# Mutating an antibody against a bacterial mobile element protein

The target is a bacterial mobile element protein, or possibly one domain of it. Its modelled binding site is mostly helical, with a few loop residues, and mixes aromatic, aliphatic and charged side chains.

Target sequence: MTPEPATYLEYRFPAEVISHAVWLYHLFGLSFRDVELILAERGIVVSHESIRQWCLKFGGDFAAKL

Starting antibody Fv: VH: QVQLQESGPGLVKPSETLSLTCTVSGGSISSGFHVWGWIRQPPGKGLEWIGSILSSGVTNYNPSLKSRVTISVDTSKNQFSLKMNSMTAADTAVYYCARYDPYVLSDSNLKPNLYAKYWGQGTLVTVSS VL: QSALTQPPSVSGAPGQRVAISCTGSSADIGAGNYVHWYQQLPRTAPKLLIYGNNKRPSGVPDRFSGSQSGTSASLVITGLQPEDEADYFCQSIDSSLRAEVFGTGTKVTVL

Computed backbone of the complex, before any changes:
Amino acid sequence: MTPEPATYLEYRFPAEVISHAVWLYHLFGLSFRDVELILAERGIVVSHESIRQWCLKFGGDFAAKL
Amino acid sequence: QVQLQESGPGLVKPSETLSLTCTVSGGSISSGFHVWGWIRQPPGKGLEWIGSILSSGVTNYNPSLKSRVTISVDTSKNQFSLKMNSMTAADTAVYYCARYDPYVLSDSNLKPNLYAKYWGQGTLVTVSS
Amino acid sequence: QSALTQPPSVSGAPGQRVAISCTGSSADIGAGNYVHWYQQLPRTAPKLLIYGNNKRPSGVPDRFSGSQSGTSASLVITGLQPEDEADYFCQSIDSSLRAEVFGTGTKVTVL
Repeated sequence: MTPEPATYLEYRFPAEVISHAVWLYHLFGLSFRDVELILAERGIVVSHESIRQWCLKFGGDFAAKL
Repeated sequence: QVQLQESGPGLVKPSETLSLTCTVSGGSISSGFHVWGWIRQPPGKGLEWIGSILSSGVTNYNPSLKSRVTISVDTSKNQFSLKMNSMTAADTAVYYCARYDPYVLSDSNLKPNLYAKYWGQGTLVTVSS
Repeated sequence: QSALTQPPSVSGAPGQRVAISCTGSSADIGAGNYVHWYQQLPRTAPKLLIYGNNKRPSGVPDRFSGSQSGTSASLVITGLQPEDEADYFCQSIDSSLRAEVFGTGTKVTVL
């Protein structure tokens, strides 16, 4: 993974995982803790606060157009 | 190698409940990040999404059908099911089960993105008195 | 609206180019949601043809291509073959309804 400015540490996960978390939140109306638990069932350890940050950063276009 | 097969009655009387089961083989419902869905197609007409379920049991339904649809999953049998109450002639259709997969990002654009990668063969359900 | 709009039919001779439009709204394609395409041969289940606007799964010939702009998407078939005679459906997500939506379907006839 190439170095990025201030966001490298926040985005250590594959884009597929981040994308999955963001659409779980928006399309299924899950809480960030629910998304955390679903990802944990698949062996992906990420905090609900990280998921919240992903949704704020990457989900804005989706949510704003609603 | 993932295969889906619908099963259930092909004939349902008006006002009765449709019950269909999709059996998944060549893969596990409880693994991965897949969304399991039901889609129907009236004869000679287009496709209509009915609803979807995650292996956790969380559901999402077509708002126009939500009041009479229940989707459930049984991970121990590797199956998911559809129940639709109050069937009418307008519900006559081929019913498909499907596995939706997320699209893999290529450019940091995190838009909602699910596509039906695997489909069952479909089962015709006729609603007739 | 709960469906994406497609022309009911298009036709072409073998070897020709046909294009199928898929028109949505600001809540689906216009919200930046990806468009996927399915081919349905007579009396068979739909099969994934294009995903993510323009990606072809393994086994789909390169004469099938997809694109998206604004609130619309397009499927183009070049070098039309007799086996391409089928129904074609687009699909996206309606963000306001939190729902999968399909297009109305297009029958491609090979003359």

All structures and binding outcomes here come from computation, and none has been measured in a laboratory.

Antibody residues are marked HC (heavy chain) or LC (light chain) and numbered sequentially along each chain; unmarked residues belong to the target. Each round mutates the working design, the best one so far. At first this is the starting antibody, which cannot be reliably placed on the target.

## Round 1

HC Leu105 in CDR-H3 and LC Ser95 in CDR-L3 have no established contacts. What does HC p.Leu105Ala / LC p.Ser95Asn do?

Prediction: Computed binding stays about level, and the pair is dropped. HC Ala105 finds no steady partner and LC Asn95 only grazes Lys65 and Leu66, probably too little contact to matter.

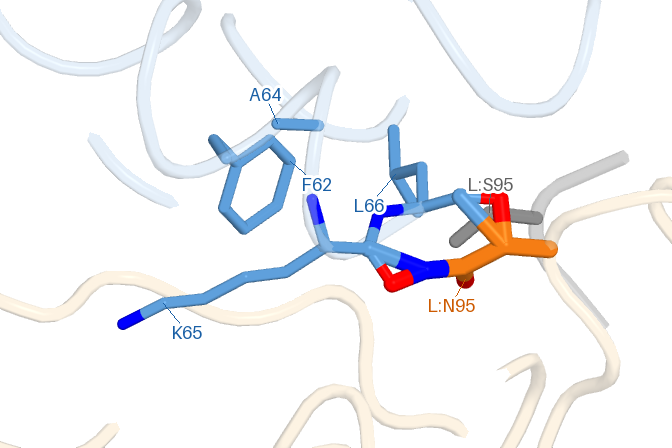
LC p.Ser95Asn, with the old side chain gray, the new one orange, and target Phe62, Ala64, Lys65 and Leu66 blue. Dashes in these pictures mark polar contacts in a single prediction; a bond that most other predictions lack is treated as absent in the text.

## Round 2

HC Ser108 in CDR-H3 has no known partner. Does a longer polar side chain, HC p.Ser108Gln, help?

Prediction: The variant scores alongside the working design and is set aside. Its placement remains uncertain, so extra reach alone seems insufficient.

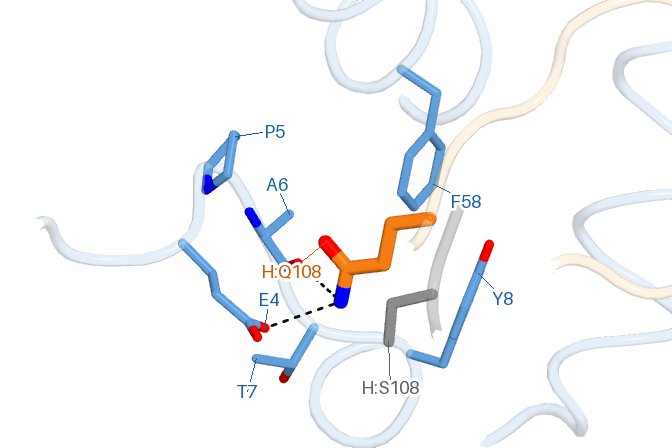
HC p.Ser108Gln with target Thr7, Tyr8 and Phe58.

## Round 3

The contacts of HC Leu110, also in CDR-H3, are unknown. What if HC p.Leu110Ser makes it small and polar?

Prediction: Computed binding barely moves, and leucine stays. HC Ser110 rests against Phe58, a contact that brings no evident advantage.

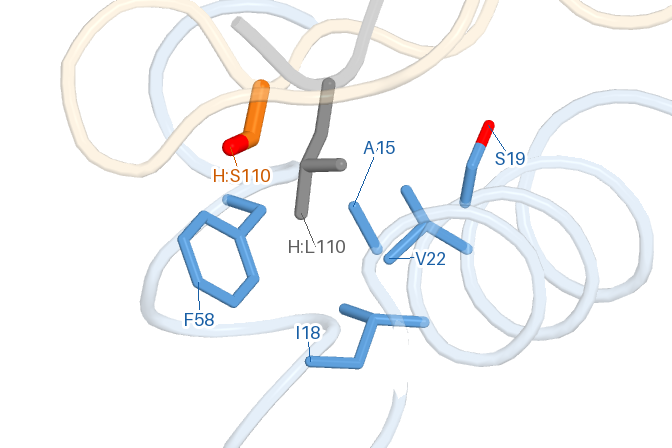
HC p.Leu110Ser with target Ile18, Ser19 and Phe58.

## Round 4

LC Arg98 in CDR-L3 has no assigned contacts. What follows when LC p.Arg98Asn shortens it and removes its charge?

Prediction: Computed binding goes down, so arginine stays. Its length or charge may be useful, but there is no dependable pose to show how.

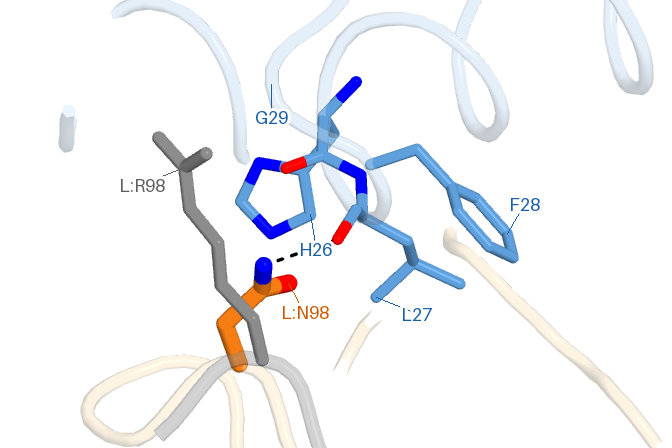
LC p.Arg98Asn with target His26, Leu27, Phe28 and Gly29.

## Round 5

Neither HC Leu110 nor LC Gly30 in CDR-L1 has a defined partner. How does enlarging both, with HC p.Leu110Phe / LC p.Gly30Arg, fare?

Prediction: The pair scores about even with the working design and is not kept. HC Phe110 lies against Ile18 and Phe58, while LC Arg30 makes no lasting contact. The ring suits these nonpolar neighbours but apparently offers no more than leucine.

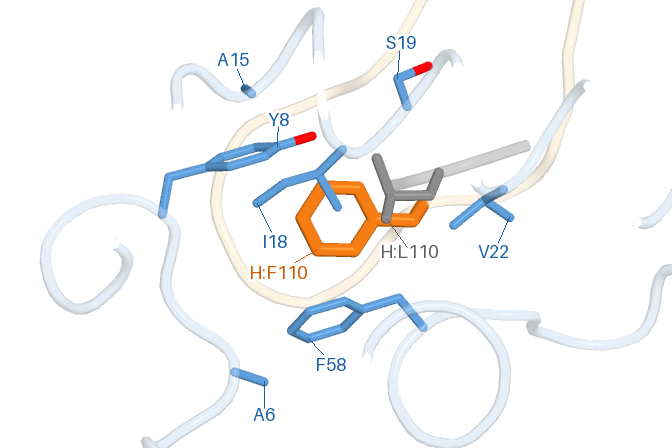
HC p.Leu110Phe with target Ile18, Val22 and Phe58.

## Round 6

HC Asn109 in CDR-H3, like LC Ser95, lacks known contacts. What comes of exchanging their side chains through HC p.Asn109Ser / LC p.Ser95Asn?

Prediction: Computed binding is essentially unchanged, and the working design stands. The pose stays unresolved, perhaps because both swaps alter the chemistry so little.

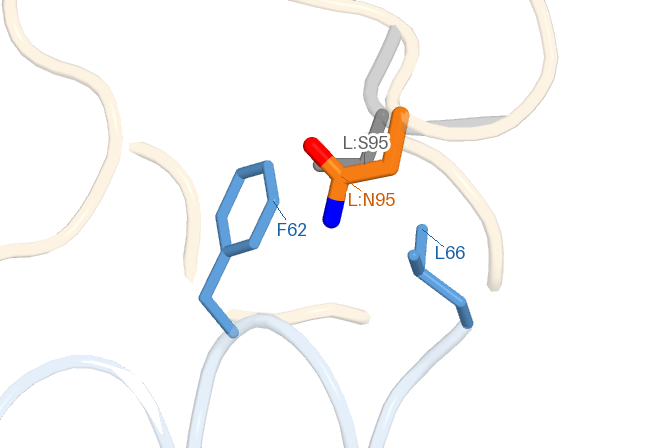
LC p.Ser95Asn with target Phe62 and Leu66.

## Round 7

HC Leu54 in CDR-H2 and HC Pro112 in CDR-H3 have no established partners. What does HC p.Leu54Phe / HC p.Pro112Met do?

Prediction: The variant scores below the working design and is discarded. It has no reliable pose. The ring may be too bulky, or losing proline may loosen the loop, but the two effects cannot be separated.

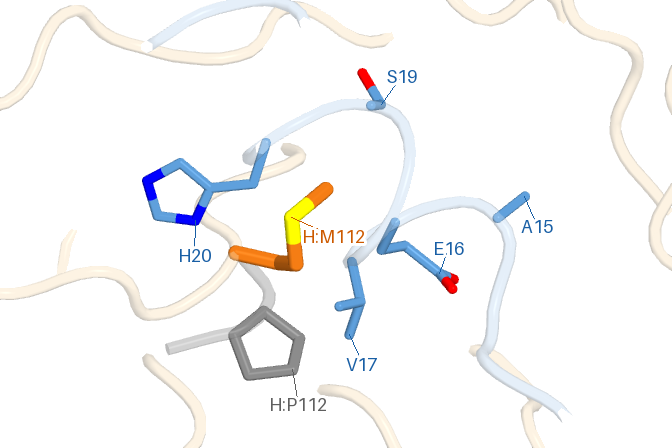
HC p.Pro112Met, with the old binder overlaid on the new pose, and target Glu16, Ser19 and His20.

## Round 8

Contacts for HC Ser55 and HC Ser56 in CDR-H2 are undefined. Does making both hydrophobic, with HC p.Ser55Ile / HC p.Ser56Ile, help?

Prediction: Computed binding holds roughly steady, and the serines remain. No trustworthy pose emerges, suggesting that nonpolar surface here is not enough to anchor the antibody.

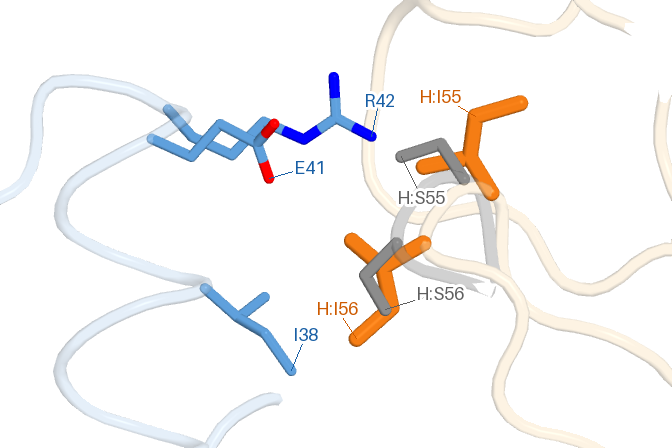
HC p.Ser55Ile / HC p.Ser56Ile with target Ile38, Glu41 and Arg42.

## Round 9

HC Phe33 in CDR-H1 has no assigned partner. What happens when HC p.Phe33Leu removes its ring?

Prediction: The two designs score much alike, so phenylalanine stays. Placement is still too uncertain for contacts to explain why.

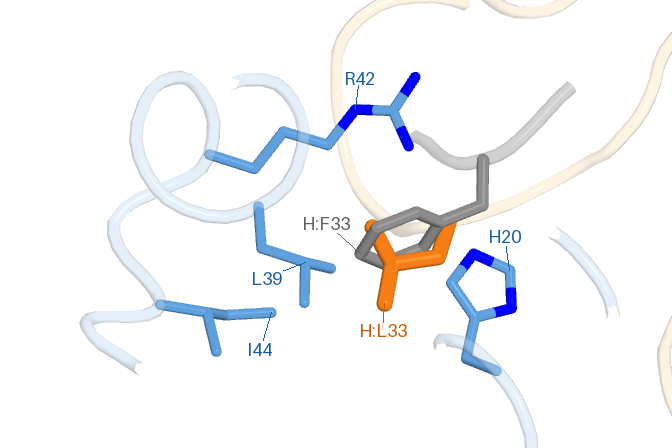
HC p.Phe33Leu with target His20, Arg42 and Ile44.

## Round 10

The contacts of HC Leu54 remain unknown. What if HC p.Leu54Ile moves its branch closer to the backbone?

Prediction: Computed binding goes up, and this becomes the working design. HC Ile54 nestles against Trp23 and Phe28. Since leucine and isoleucine share size and nonpolar character, the gain probably comes from a shape that better fits these rings.

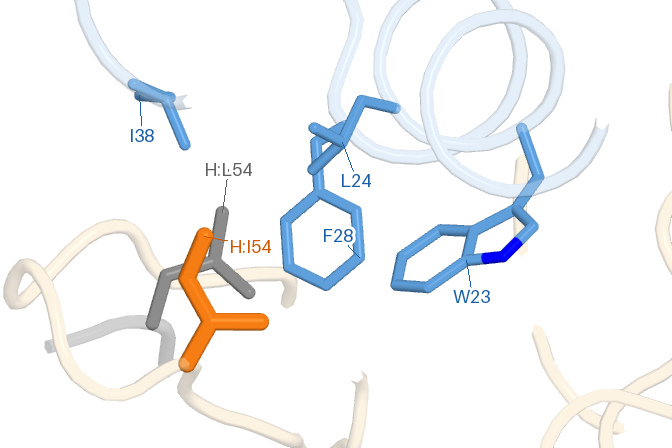
HC p.Leu54Ile with target Trp23, Leu24, Phe28 and Ile38.

## Round 11

HC Lys111 in CDR-H3 just brushes Asp61. How does HC p.Lys111Pro, trading a flexible charged residue for a rigid one, fare?

Prediction: The modelled interface improves, and the mutation is carried forward. HC Pro111 only skims Tyr8, Phe58 and Gly59, while HC Leu110 loses its packing with Ile18 and Phe58. Contacts do not explain the gain; proline may instead hold the loop in a useful shape.

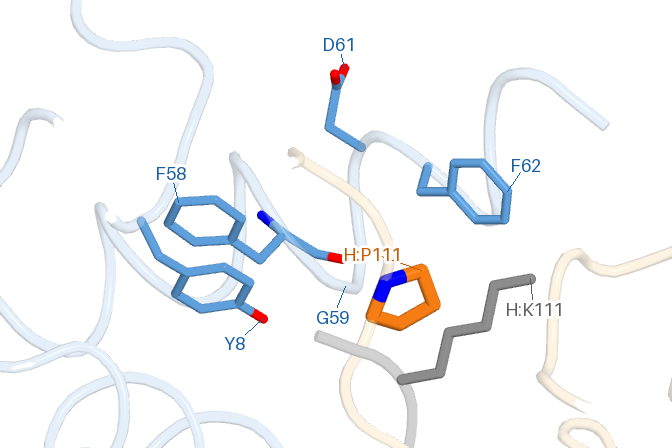
HC p.Lys111Pro with target Tyr8, Phe58, Gly59 and Asp61.

## Round 12

HC Ile54 now sits against Trp23, Phe28 and Ile38. What does an aromatic replacement, HC p.Ile54Tyr, do?

Prediction: Computed binding goes down sharply, and isoleucine stays. The antibody can no longer be placed with confidence. Tyrosine probably crowds a snug hydrophobic patch, which would also fit the decline with phenylalanine in round 7, although that mutation was not tested alone.

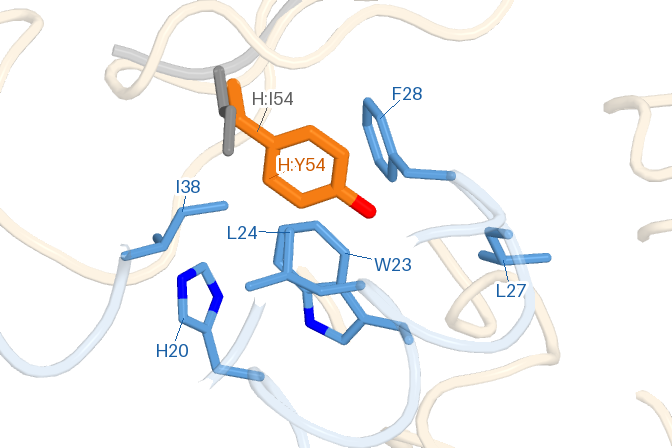
HC p.Ile54Tyr, overlaid on the earlier design's pose, with target Trp23, Leu24, Phe28 and Ile38.

## Round 13

HC Val58 in CDR-H2 touches Phe28 and Leu30. What follows from HC p.Val58Pro?

Prediction: The modelled interface deteriorates, so valine is retained. HC Pro58 keeps Leu30 but loses Phe28. A new hydrogen bond from HC Ser55 to Arg42 and packing of HC Val104 against Ala15 do not compensate. Proline's constrained backbone may fit this part of CDR-H2 poorly.

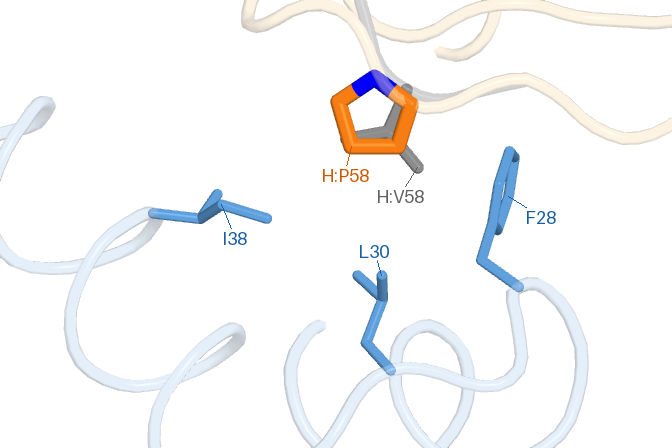
HC p.Val58Pro with target Phe28, Leu30 and Ile38.

## Round 14

HC Val35 in CDR-H1 meets Trp23 and Phe28, while LC Ser95 has no steady partner. What comes of shrinking one and enlarging the other through HC p.Val35Ala / LC p.Ser95Ile?

Prediction: The variant scores far above the working design and replaces it. HC Ala35 keeps both aromatic partners, LC Ile95 reaches His26 and Phe62, and HC Leu110 now packs against Ile18, Ser19 and Phe58. Isoleucine may cover ring surfaces that serine left exposed, while alanine may allow a closer fit. Neither mutation can be credited alone.

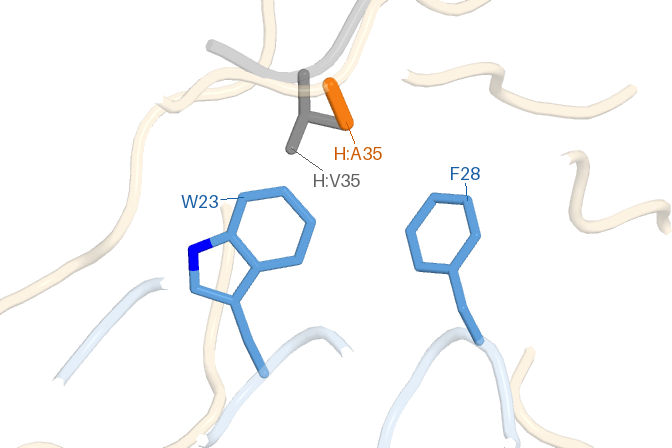
HC p.Val35Ala with target Trp23 and Phe28.

## Round 15

HC Phe33 contacts Glu16, Val17, His20, Arg42 and Ile44. HC Asn60 in CDR-H2 touches Phe28 and hydrogen-bonds to the Leu27 backbone. Does HC p.Phe33Tyr / HC p.Asn60Lys help?

Prediction: Computed binding is about the same, and neither mutation is kept. HC Tyr33 retains every partner except Val17, and HC Lys60 reproduces asparagine's contacts. HC Ile54 loses Ile38, and HC Leu110 loses a backbone hydrogen bond with Phe58. The replacements seem to do much the same jobs as the originals.

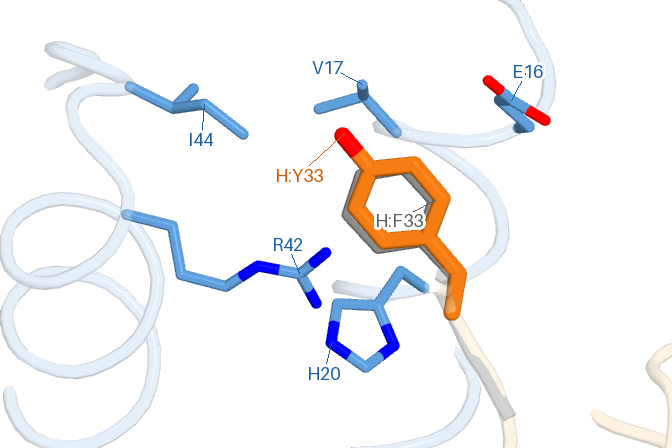
HC p.Phe33Tyr with target Glu16, Val17, His20, Arg42 and Ile44.

## Round 16

LC Ile95 rests against His26 and Phe62. What if LC p.Ile95Phe puts a ring there?

Prediction: The variant scores roughly level, so isoleucine stays. LC Phe95 keeps both partners and adds Leu27. Elsewhere, the heavy chain gains contacts with Tyr8, Trp23 and Phe28 but loses others with Val17, Ile18 and Ile38. These shifts plausibly cancel.

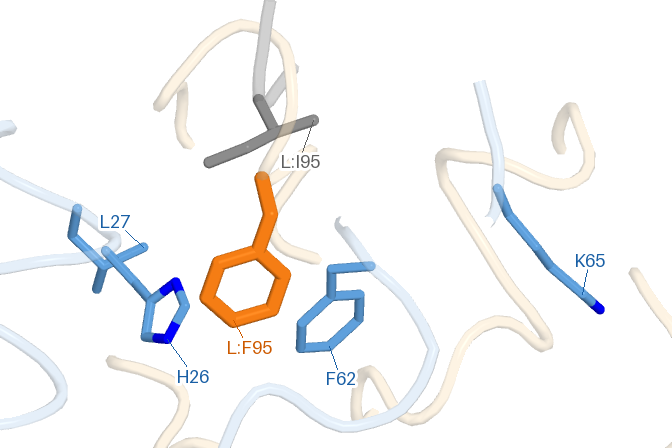
LC p.Ile95Phe with target His26, Leu27 and Phe62.

## Round 17

HC Leu110 touches Ile18, Ser19 and Phe58, and its backbone hydrogen-bonds to that of Phe58. LC Gly32 in CDR-L1 grazes Asp61 and Phe62. How does HC p.Leu110Ile / LC p.Gly32Asp fare?

Prediction: Computed binding hardly changes, and the pair is dropped. HC Ile110 adds Ala15 but loses the hydrogen bond. LC Asp32 packs against Asp61 and Phe62 and hydrogen-bonds to the Asp61 backbone, though repulsion between the two nearby acids may offset this.

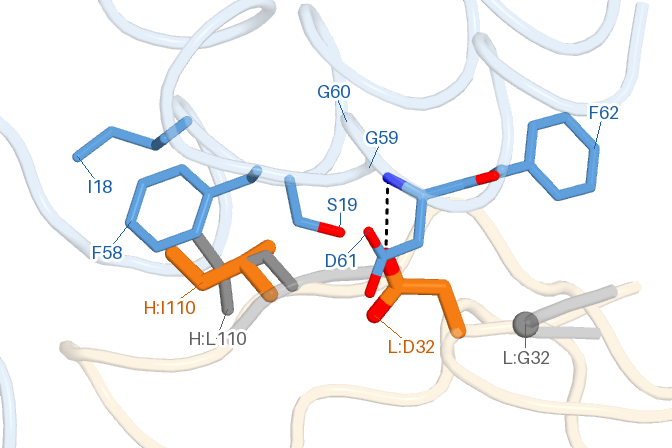
HC p.Leu110Ile / LC p.Gly32Asp with target Ile18, Ser19, Phe58, Asp61 and Phe62.

## The resulting design

The best design comes from round 14 and carries HC p.Val35Ala / HC p.Leu54Ile / HC p.Lys111Pro / LC p.Ser95Ile. Its computed binding is far above that of the starting antibody, and its interface is confidently modelled.

Final sequence: VH: QVQLQESGPGLVKPSETLSLTCTVSGGSISSGFHAWGWIRQPPGKGLEWIGSIISSGVTNYNPSLKSRVTISVDTSKNQFSLKMNSMTAADTAVYYCARYDPYVLSDSNLPPNLYAKYWGQGTLVTVSS VL: QSALTQPPSVSGAPGQRVAISCTGSSADIGAGNYVHWYQQLPRTAPKLLIYGNNKRPSGVPDRFSGSQSGTSASLVITGLQPEDEADYFCQSIDISLRAEVFGTGTKVTVL

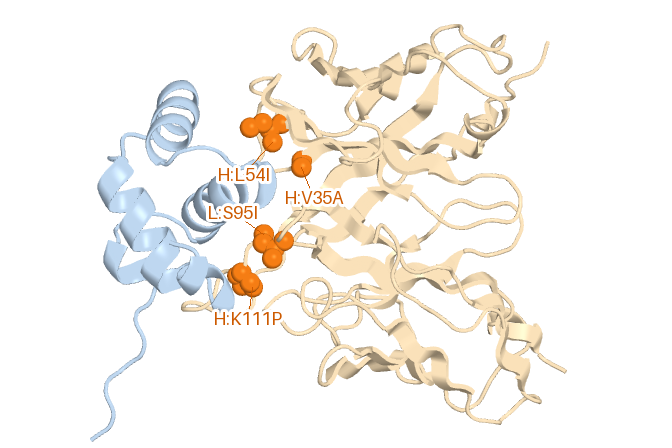
The final complex, with the target pale blue, the binder pale orange and the mutated side chains as orange spheres.

## What this target wants from a binder

The predictions favor closely fitted nonpolar side chains around Trp23, Leu27 and Phe28. Isoleucine at HC 54 is the clearest case, joined by HC Ala35, HC Leu114 and LC Ile93, with HC Val58 against Leu30. Beside His26 and Phe62, they favor a hydrophobic residue at LC 95, where isoleucine and phenylalanine score alike, though the gain came together with HC Ala35.

In CDR-H3, proline is favored at HC 111, and HC Pro112 contacts Trp23, His26 and Phe62. HC Leu110 covers Ile18 and Phe58, at a position that appears tolerant of substitution. HC 33 accepts phenylalanine or tyrosine against His20, Arg42 and Ile44. Hydrogen bonds complete the modelled interface: the backbone of HC 30 to 32 with Arg42, HC Asn60 with the Leu27 backbone, and LC Arg98 with the His26 backbone.

The predictions argue against tyrosine at HC 54, proline at HC 58 and asparagine at LC 98, and against combining phenylalanine at HC 54 with methionine at HC 112.